# Fitting a nanobody to a Kutzneria ClpS domain

How do you cover a hydrophobic patch bordered by carboxylates and exposed backbone? Burying the nonpolar surface pays, but every polar group stripped of water needs a new partner. That was the problem posed by this site on a ClpS core domain-containing adaptor protein from Kutzneria.

Target: MTAFRVVAYNDLHSEDAVVADVLNRVCGLPLADAVALTRQINLAGQATVGLAETRADAEVIAARMIGFGLRPVIERNTP

Starting nanobody: DVQLVESGGGLVQPGGSLRLSCAASGFTLSLYSMGWFRQAPGKEREFIGAISGEGGFKYYAISERGRFTISRDNSKNTLYLQMNSLRPEDTAVYYCAAADRRGLAVTNADAVDYWGQGTLVTVSS

Structure prediction before any mutation:
């Protein structure tokens, strides 16, 4: 199990098109998955957008997401 | 010359596990976005998952979450795919891929710079 996950929460002011675009272009996720995860964020309030083995690795991508207007959270995966 | 060579494929029973390796030569694997794809007979090549070049940020295709784990050993310049709870539907040729762009660019097959030749995994009772 990878130690950390990067989670995007529904923040009520980001448009779906912006969220999907950031997931696709900034995070590098496949476009279809970026769209599906955006829907999940809207419907379930959150989605895991990726995993990292260290907090520092998770922070790199989270910082980029923040720079484009998203509000990710880094969460430790517990055993 | 840049090469990606997959190995570790073979015949395995349903429910079994297999670890695939992708040995890279001619470049430093940790500087690339690396990923795994597969192609089942009669189907299009399907993205499985990827790891970023800088920090090991990982993304798995939504359909494959939970059973497969991507990892990298920089000292051996090798990418791995651990596959658990294998099913007959996992039968495919598995390909390693590399892209030298930032993030997880390898997730887009059109952005892939280098492909391996593939290793066959057969899951059959």
């Amino acid at each position: 199990m990878t130690a950390f996950r990067v989670v995007a929460y529904n923040d009520l002011h980001s448009e779906d098109a912006v969220v999907a675009d950031v997931l696709n272009r900034v995070c590098g996720l496949p476009l279809a998955d970026a769209v599906a995860l955006t829907r999940q964020i809207n419907l379930a309030g959150q989605a895991t957008v990726g995993l990292a083995e260290t907090r520092a690795d998770a922070e790199v991508i989270a910082a980029r997401m923040i720079g484009f207007g998203l509000r990710p959270v880094i969460e430790r995966n517990t055993p | 010359d840049v090469q990606l060579v997959e190995s570790g494929g073979g015949l395995v029973q349903p429910g079994g596990s297999l670890r695939l390796s992708c040995a890279a030569s001619g470049f430093t694997l940790s500087l690339y976005s690396m990923g795994w794809f597969r192609q089942a007979p009669g189907k299009e090549r399907e993205f499985i998952g990827a790891i970023s070049g800088e920090g090991g940020f990982k993304y798995y295709a939504i359909s494959e979450r939970g059973r497969f784990t991507i990892s990298r050993d920089n000292s051996k310049n090798t990418l791995y795919l651990q596959m658990n709870s294998l099913r007959p539907e996992d039968t495919a040729v598995y390909y390693c891929a590399a892209a030298d762009r930032r993030g997880l660019a390898v997730t887009n097959a059109d952005a892939v710079d280098y492909w391996g030749q593939g290793t066959l995994v057969t899951v059959s009772s």

All structures and binding outcomes here were predicted by computer, not measured. Numbering is sequential along each chain.

In the starting baseline, the binder's CDR2 laid F57 against target V6, G50 and I61. Next to it, K58 paired its backbone with target L51 and formed a salt bridge with target E53, while Y59 hydrogen bonded to target D33. CDR3 reached the target's G28–P30 loop.

## G55I + A111D

The G55I + A111D change hurt predicted binding. G55 in CDR2 had only grazed target D57, and A111 in CDR3 had no stable contact. The variant could not be placed reliably, and those sparse contacts did not explain why.

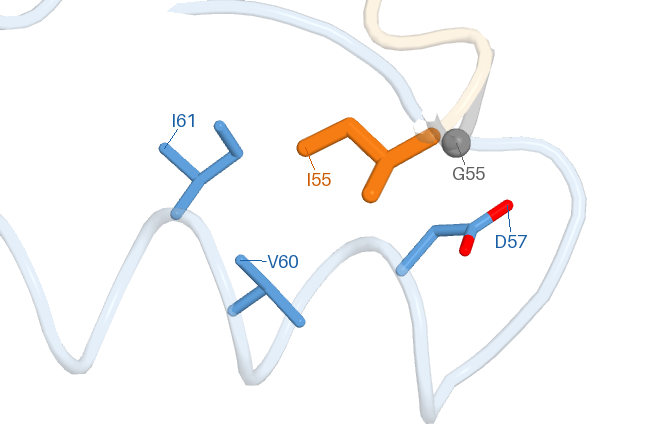
G55I beside target D57, V60 and I61, with the old residue gray, the new one orange and the target's residues blue. The close-ups each come from a single predicted structure, whose polar contacts are dashed; only those that persist from model to model count as bonds in the text.

## G55D + Y59A

With G55D + Y59A, the modelled association seemed to deteriorate, and no dependable pose emerged. Alanine removed a ring that had covered target L29, P30, L37 and V49, along with the hydrogen bond to D33. The new aspartate may also have been repelled by target D57.

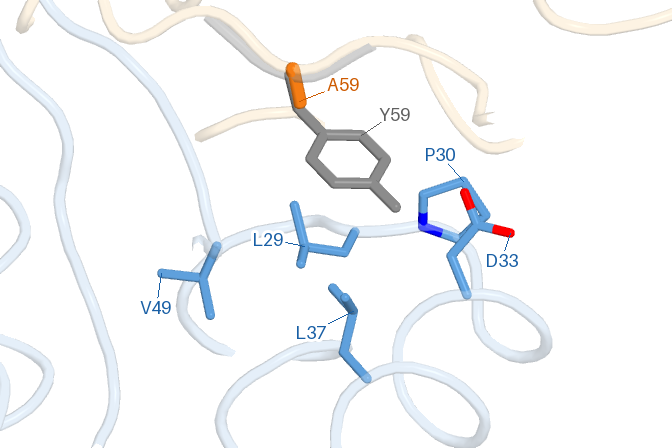
Y59A overlaid on the earlier pose, with target L29, P30, D33, L37 and V49.

## F57W + L104W + T107V

The F57W + L104W + T107V variant was one to drop, predicted to bind worse and with uncertain placement. Valine lacks the hydroxyl that T107 could offer the backbone of target G28. The tryptophans may also have crowded the surfaces around target I61 and G28.

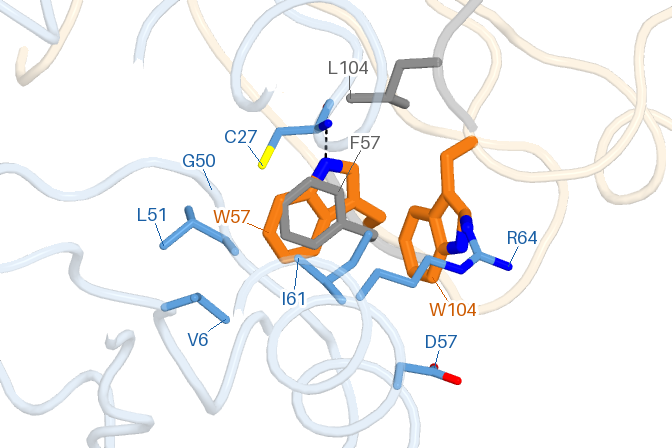
F57W and L104W, with target residues including V6, C27, I61 and R64.

## G55Q + K58T + Y59K

G55Q + K58T + Y59K seemed to diminish predicted affinity. No trustworthy complex was available to inspect, but threonine could not reproduce the salt bridge to target E53, and lysine probably suited the nonpolar surface under binder Y59 poorly.

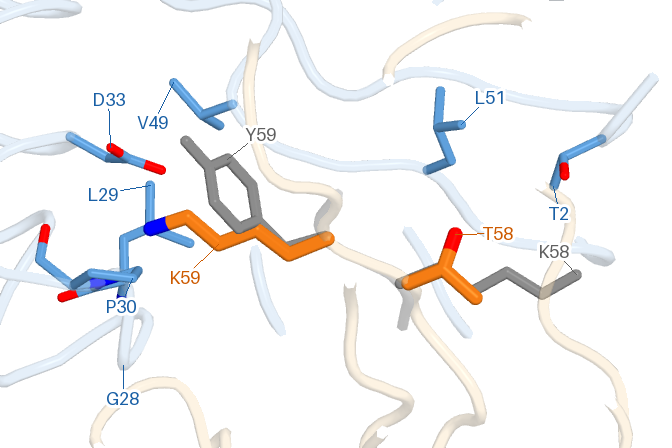
Y59K and K58T overlaid on the earlier pose, near target L29, D33, V49 and L51.

## G56M + F57V + L104E

The G56M + F57V + L104E variant looked like a worse binder than the baseline in the prediction, which left its orientation unresolved. Valine may have been too short to replace the ring against target V6 and I61, although the added bulk at 56 or charge at 104 could also have mattered.

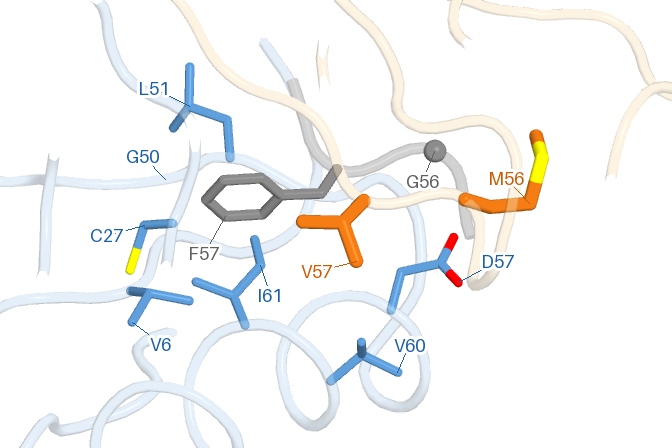
F57V and G56M, with target V6, G50, D57 and I61.

## F57Y + Y59G + R102Y

Following F57Y + Y59G + R102Y, the nanobody was expected to bind more weakly and had no convincing pose. R102 in CDR3 had made no lasting contact, so the likelier causes were losing the ring at 59 or bringing a hydroxyl into the hydrophobic seat of F57.

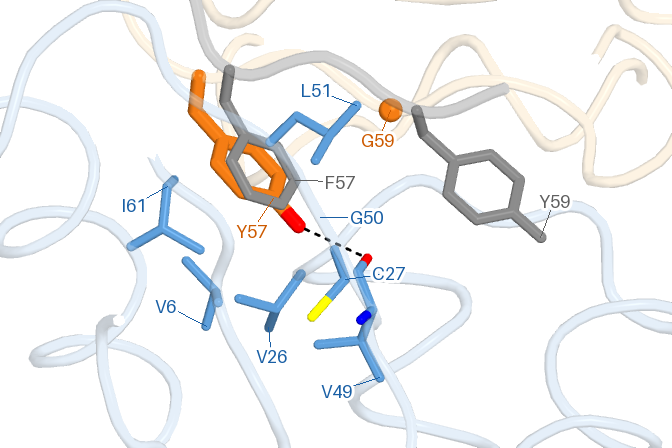
F57Y and Y59G, with target V6, C27, V49 and I61.

## Y59F + L104D

The Y59F + L104D change hurt computed binding and left the docking uncertain. Phenylalanine kept the ring but could not hydrogen bond to target D33, while aspartate put a charge where leucine had rested on target G28. Either swap could have been responsible.

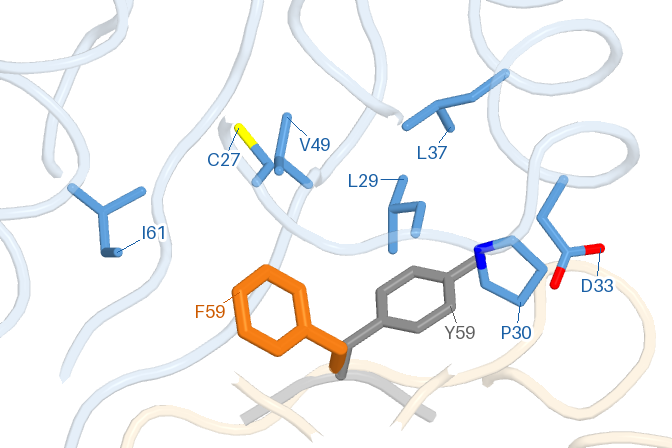
Y59F among target L29, P30, D33, L37 and V49.

## G56S + G103T + L104F

With G56S + G103T + L104F, the predicted association seemed to weaken, without a well-defined complex. Neither glycine had made much contact. Replacing them may have restricted the loops, or phenylalanine may have fitted poorly against target G28.

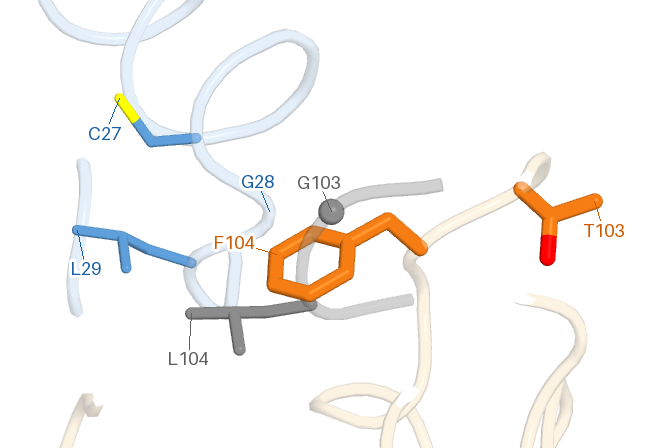
L104F and G103T overlaid on the earlier pose, beside target C27, G28 and L29.

## F57P + K58N + Y59W

The F57P + K58N + Y59W variant brought no real predicted gain or loss, so the baseline stayed. The pose was different, however. W59 covered target V6, G50 and I61, previously under F57, and hydrogen bonded to the backbone of target C27. P57 rested against target D57 and V60, and N58 traded lysine's contacts for a backbone hydrogen bond to D57. That a second aromatic took over the same patch suggested that this surface favors a ring.

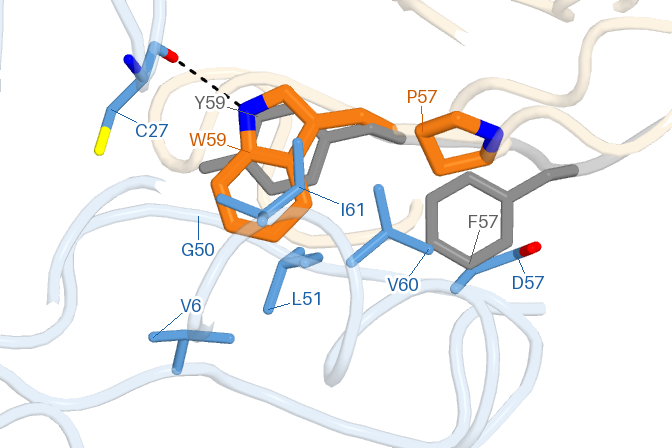
Y59W and F57P, with the old binder overlaid on the new pose, near target V6, C27, D57, V60 and I61.

## G56E + R102I

G56E + R102I seemed to reduce modelled affinity, and the binder found no reliable position. G56 had sat close to target E53 and D57, so a glutamate there plausibly met charge repulsion, though R102I was not tested separately.

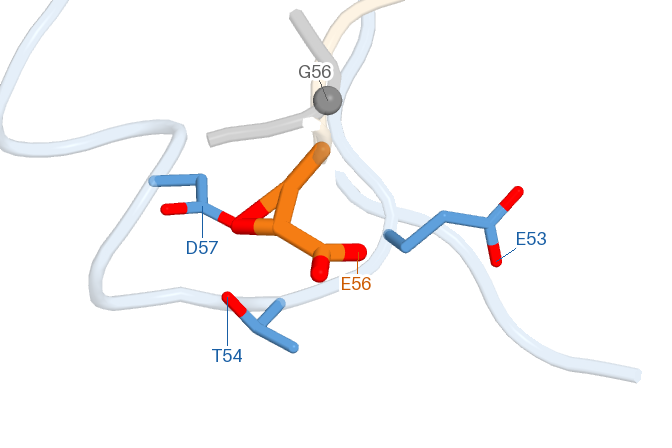
G56E near target E53, T54 and D57.

## G55L + G56F + L104K

As modelled, G55L + G56F + L104K looked like a poorer binder than the baseline, with no settled pose. Both glycines had skimmed the target around D57, and two large side chains together may have overfilled that space. Lysine also replaced the leucine that had touched target G28.

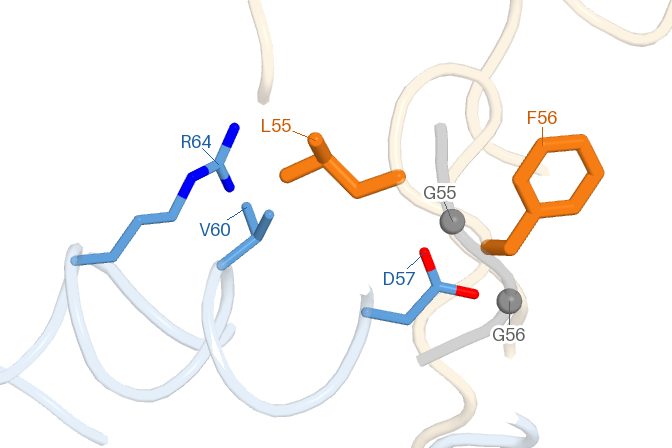
G55L and G56F near target D57, V60 and R64.

## E54D + Y59L + L104I

Following E54D + Y59L + L104I, predicted binding was weaker and the geometry doubtful. Binder E54 had only brushed target V60 and R64, and L104I was conservative. That made Y59L, which gave up both ring and hydroxyl, the leading suspect.

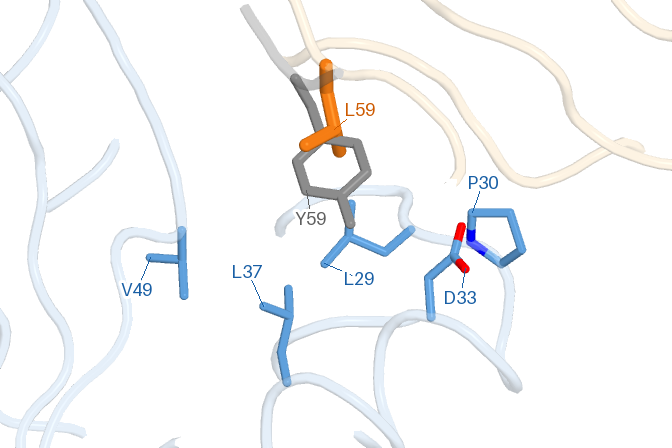
Y59L with target L29, P30, D33, L37 and V49.

## G56S + A105N + T107S

The G56S + A105N + T107S change helped predicted binding greatly and became the baseline. S107 kept threonine's hydrogen bond to the target G28 backbone and its packing against P30. N105 gained a light contact with target G28, and S56, like the glycine, only skirted target L51, A52 and D57.

These small differences did not explain so large a gain. Small polar residues may have helped the loops settle, but no single swap earned the credit, and G56S had already appeared in a losing combination.

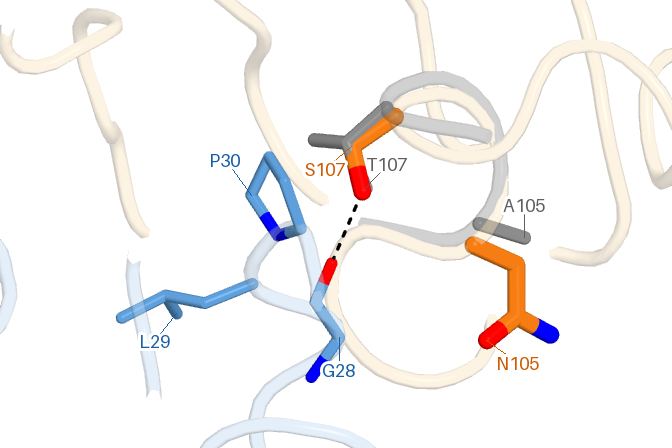
T107S and A105N beside target G28, L29 and P30.

## E54S + G55K + S107L

With E54S + G55K + S107L, the computed association seemed to deteriorate sharply, leaving no credible pose. Leucine removed the hydroxyl facing target G28 and added bulk beside P30. The variant also gave up a salt bridge that binder E54 made with target R64 in this baseline, and introduced a positive charge nearby.

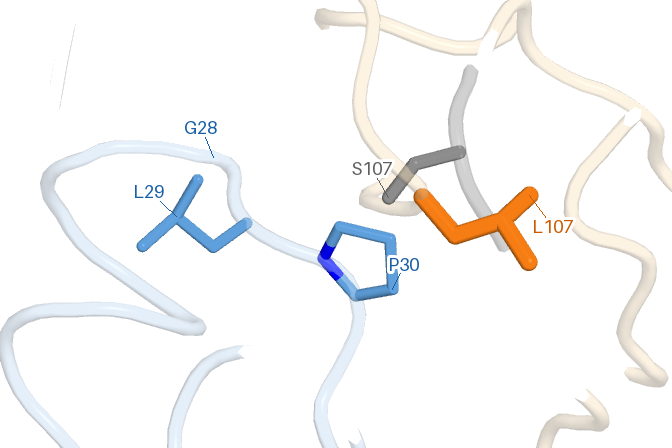
S107L beside target G28, L29 and P30.

## E54G + G55I

The E54G + G55I variant was a keeper, predicted to bind better, and became the baseline. G54 lost the salt bridge to target R64, but I55 packed against D57, V60 and I61 on the target helix, which glycine had hardly reached. Binder S56 gained hydrogen bonds to target D57 and contact with E53, while binder Y59 lost its contacts with target P30 and D33, hydrogen bond included.

The new contacts apparently outweighed those losses. G55I had fared worse alongside A111D, so its value probably depended on the accompanying swaps, perhaps including a flexible glycine next door.

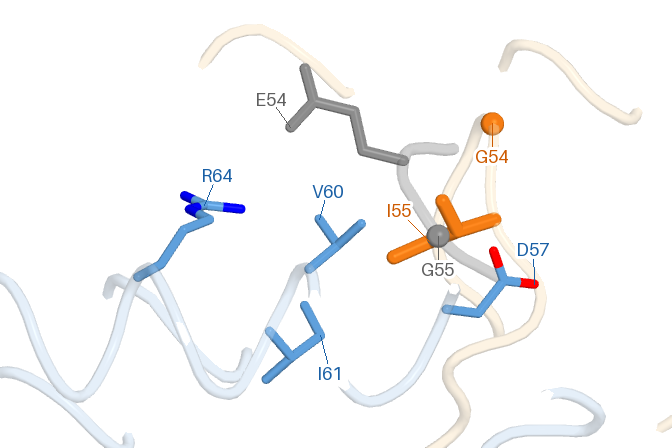
G55I and E54G with target D57, V60, I61 and R64.

## L104K + N108D + A109E

L104K + N108D + A109E seemed to enhance predicted affinity and was carried forward. None of these CDR3 positions held a steady target contact immediately before or after, and binder N105 lost a hydrogen bond to the target G28 backbone. The contacts therefore did not explain the gain, which may have involved loop shape or solvation.

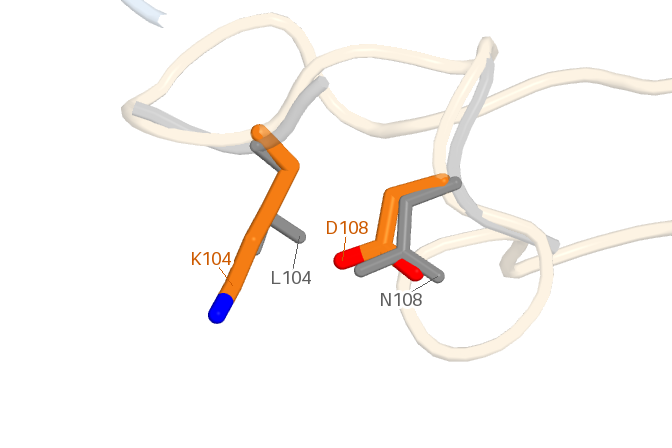
L104K and N108D, with no target residue near enough to draw.

## What this target wants from a binder

The best design carried E54G + G55I + G56S + L104K + A105N + T107S + N108D + A109E. It was predicted to bind far better than the start, with a confidently modelled interface.

Final nanobody: DVQLVESGGGLVQPGGSLRLSCAASGFTLSLYSMGWFRQAPGKEREFIGAISGGISFKYYAISERGRFTISRDNSKNTLYLQMNSLRPEDTAVYYCAAADRRGKNVSDEDAVDYWGQGTLVTVSS

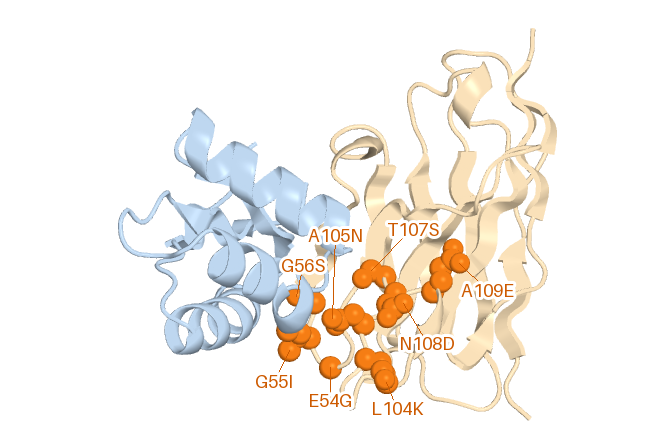
The final complex, with the target pale blue, the binder pale orange and side chains that differ from the start as orange spheres.

The predictions favored a hydrophobic center in CDR2: an aromatic at 57 over target V6, C27, V49, G50 and I61, with isoleucine at 55, preceded by glycine, against the helix. Polar partners surrounded it. Binder S56 hydrogen bonded to target D57, and binder K58 paired with the target L51 backbone and E53 carboxylate. Tyrosine remained at 59 against target G28 and L29, although its bond to D33 appeared dispensable.

In CDR3, they favored small polar side chains facing backbone, with N105 bonding to target N24 and S107 to target G28. The framework contributed too, through F47 on target P30, I62 on target D33, A36 and L37, and R65 at the target T48 backbone.

The predictions disfavored combinations that removed the ring at 59, put a nonpolar residue at 107, or placed bulk or negative charge at 56. Every variant contained several swaps, so each of these preferences remains an inference.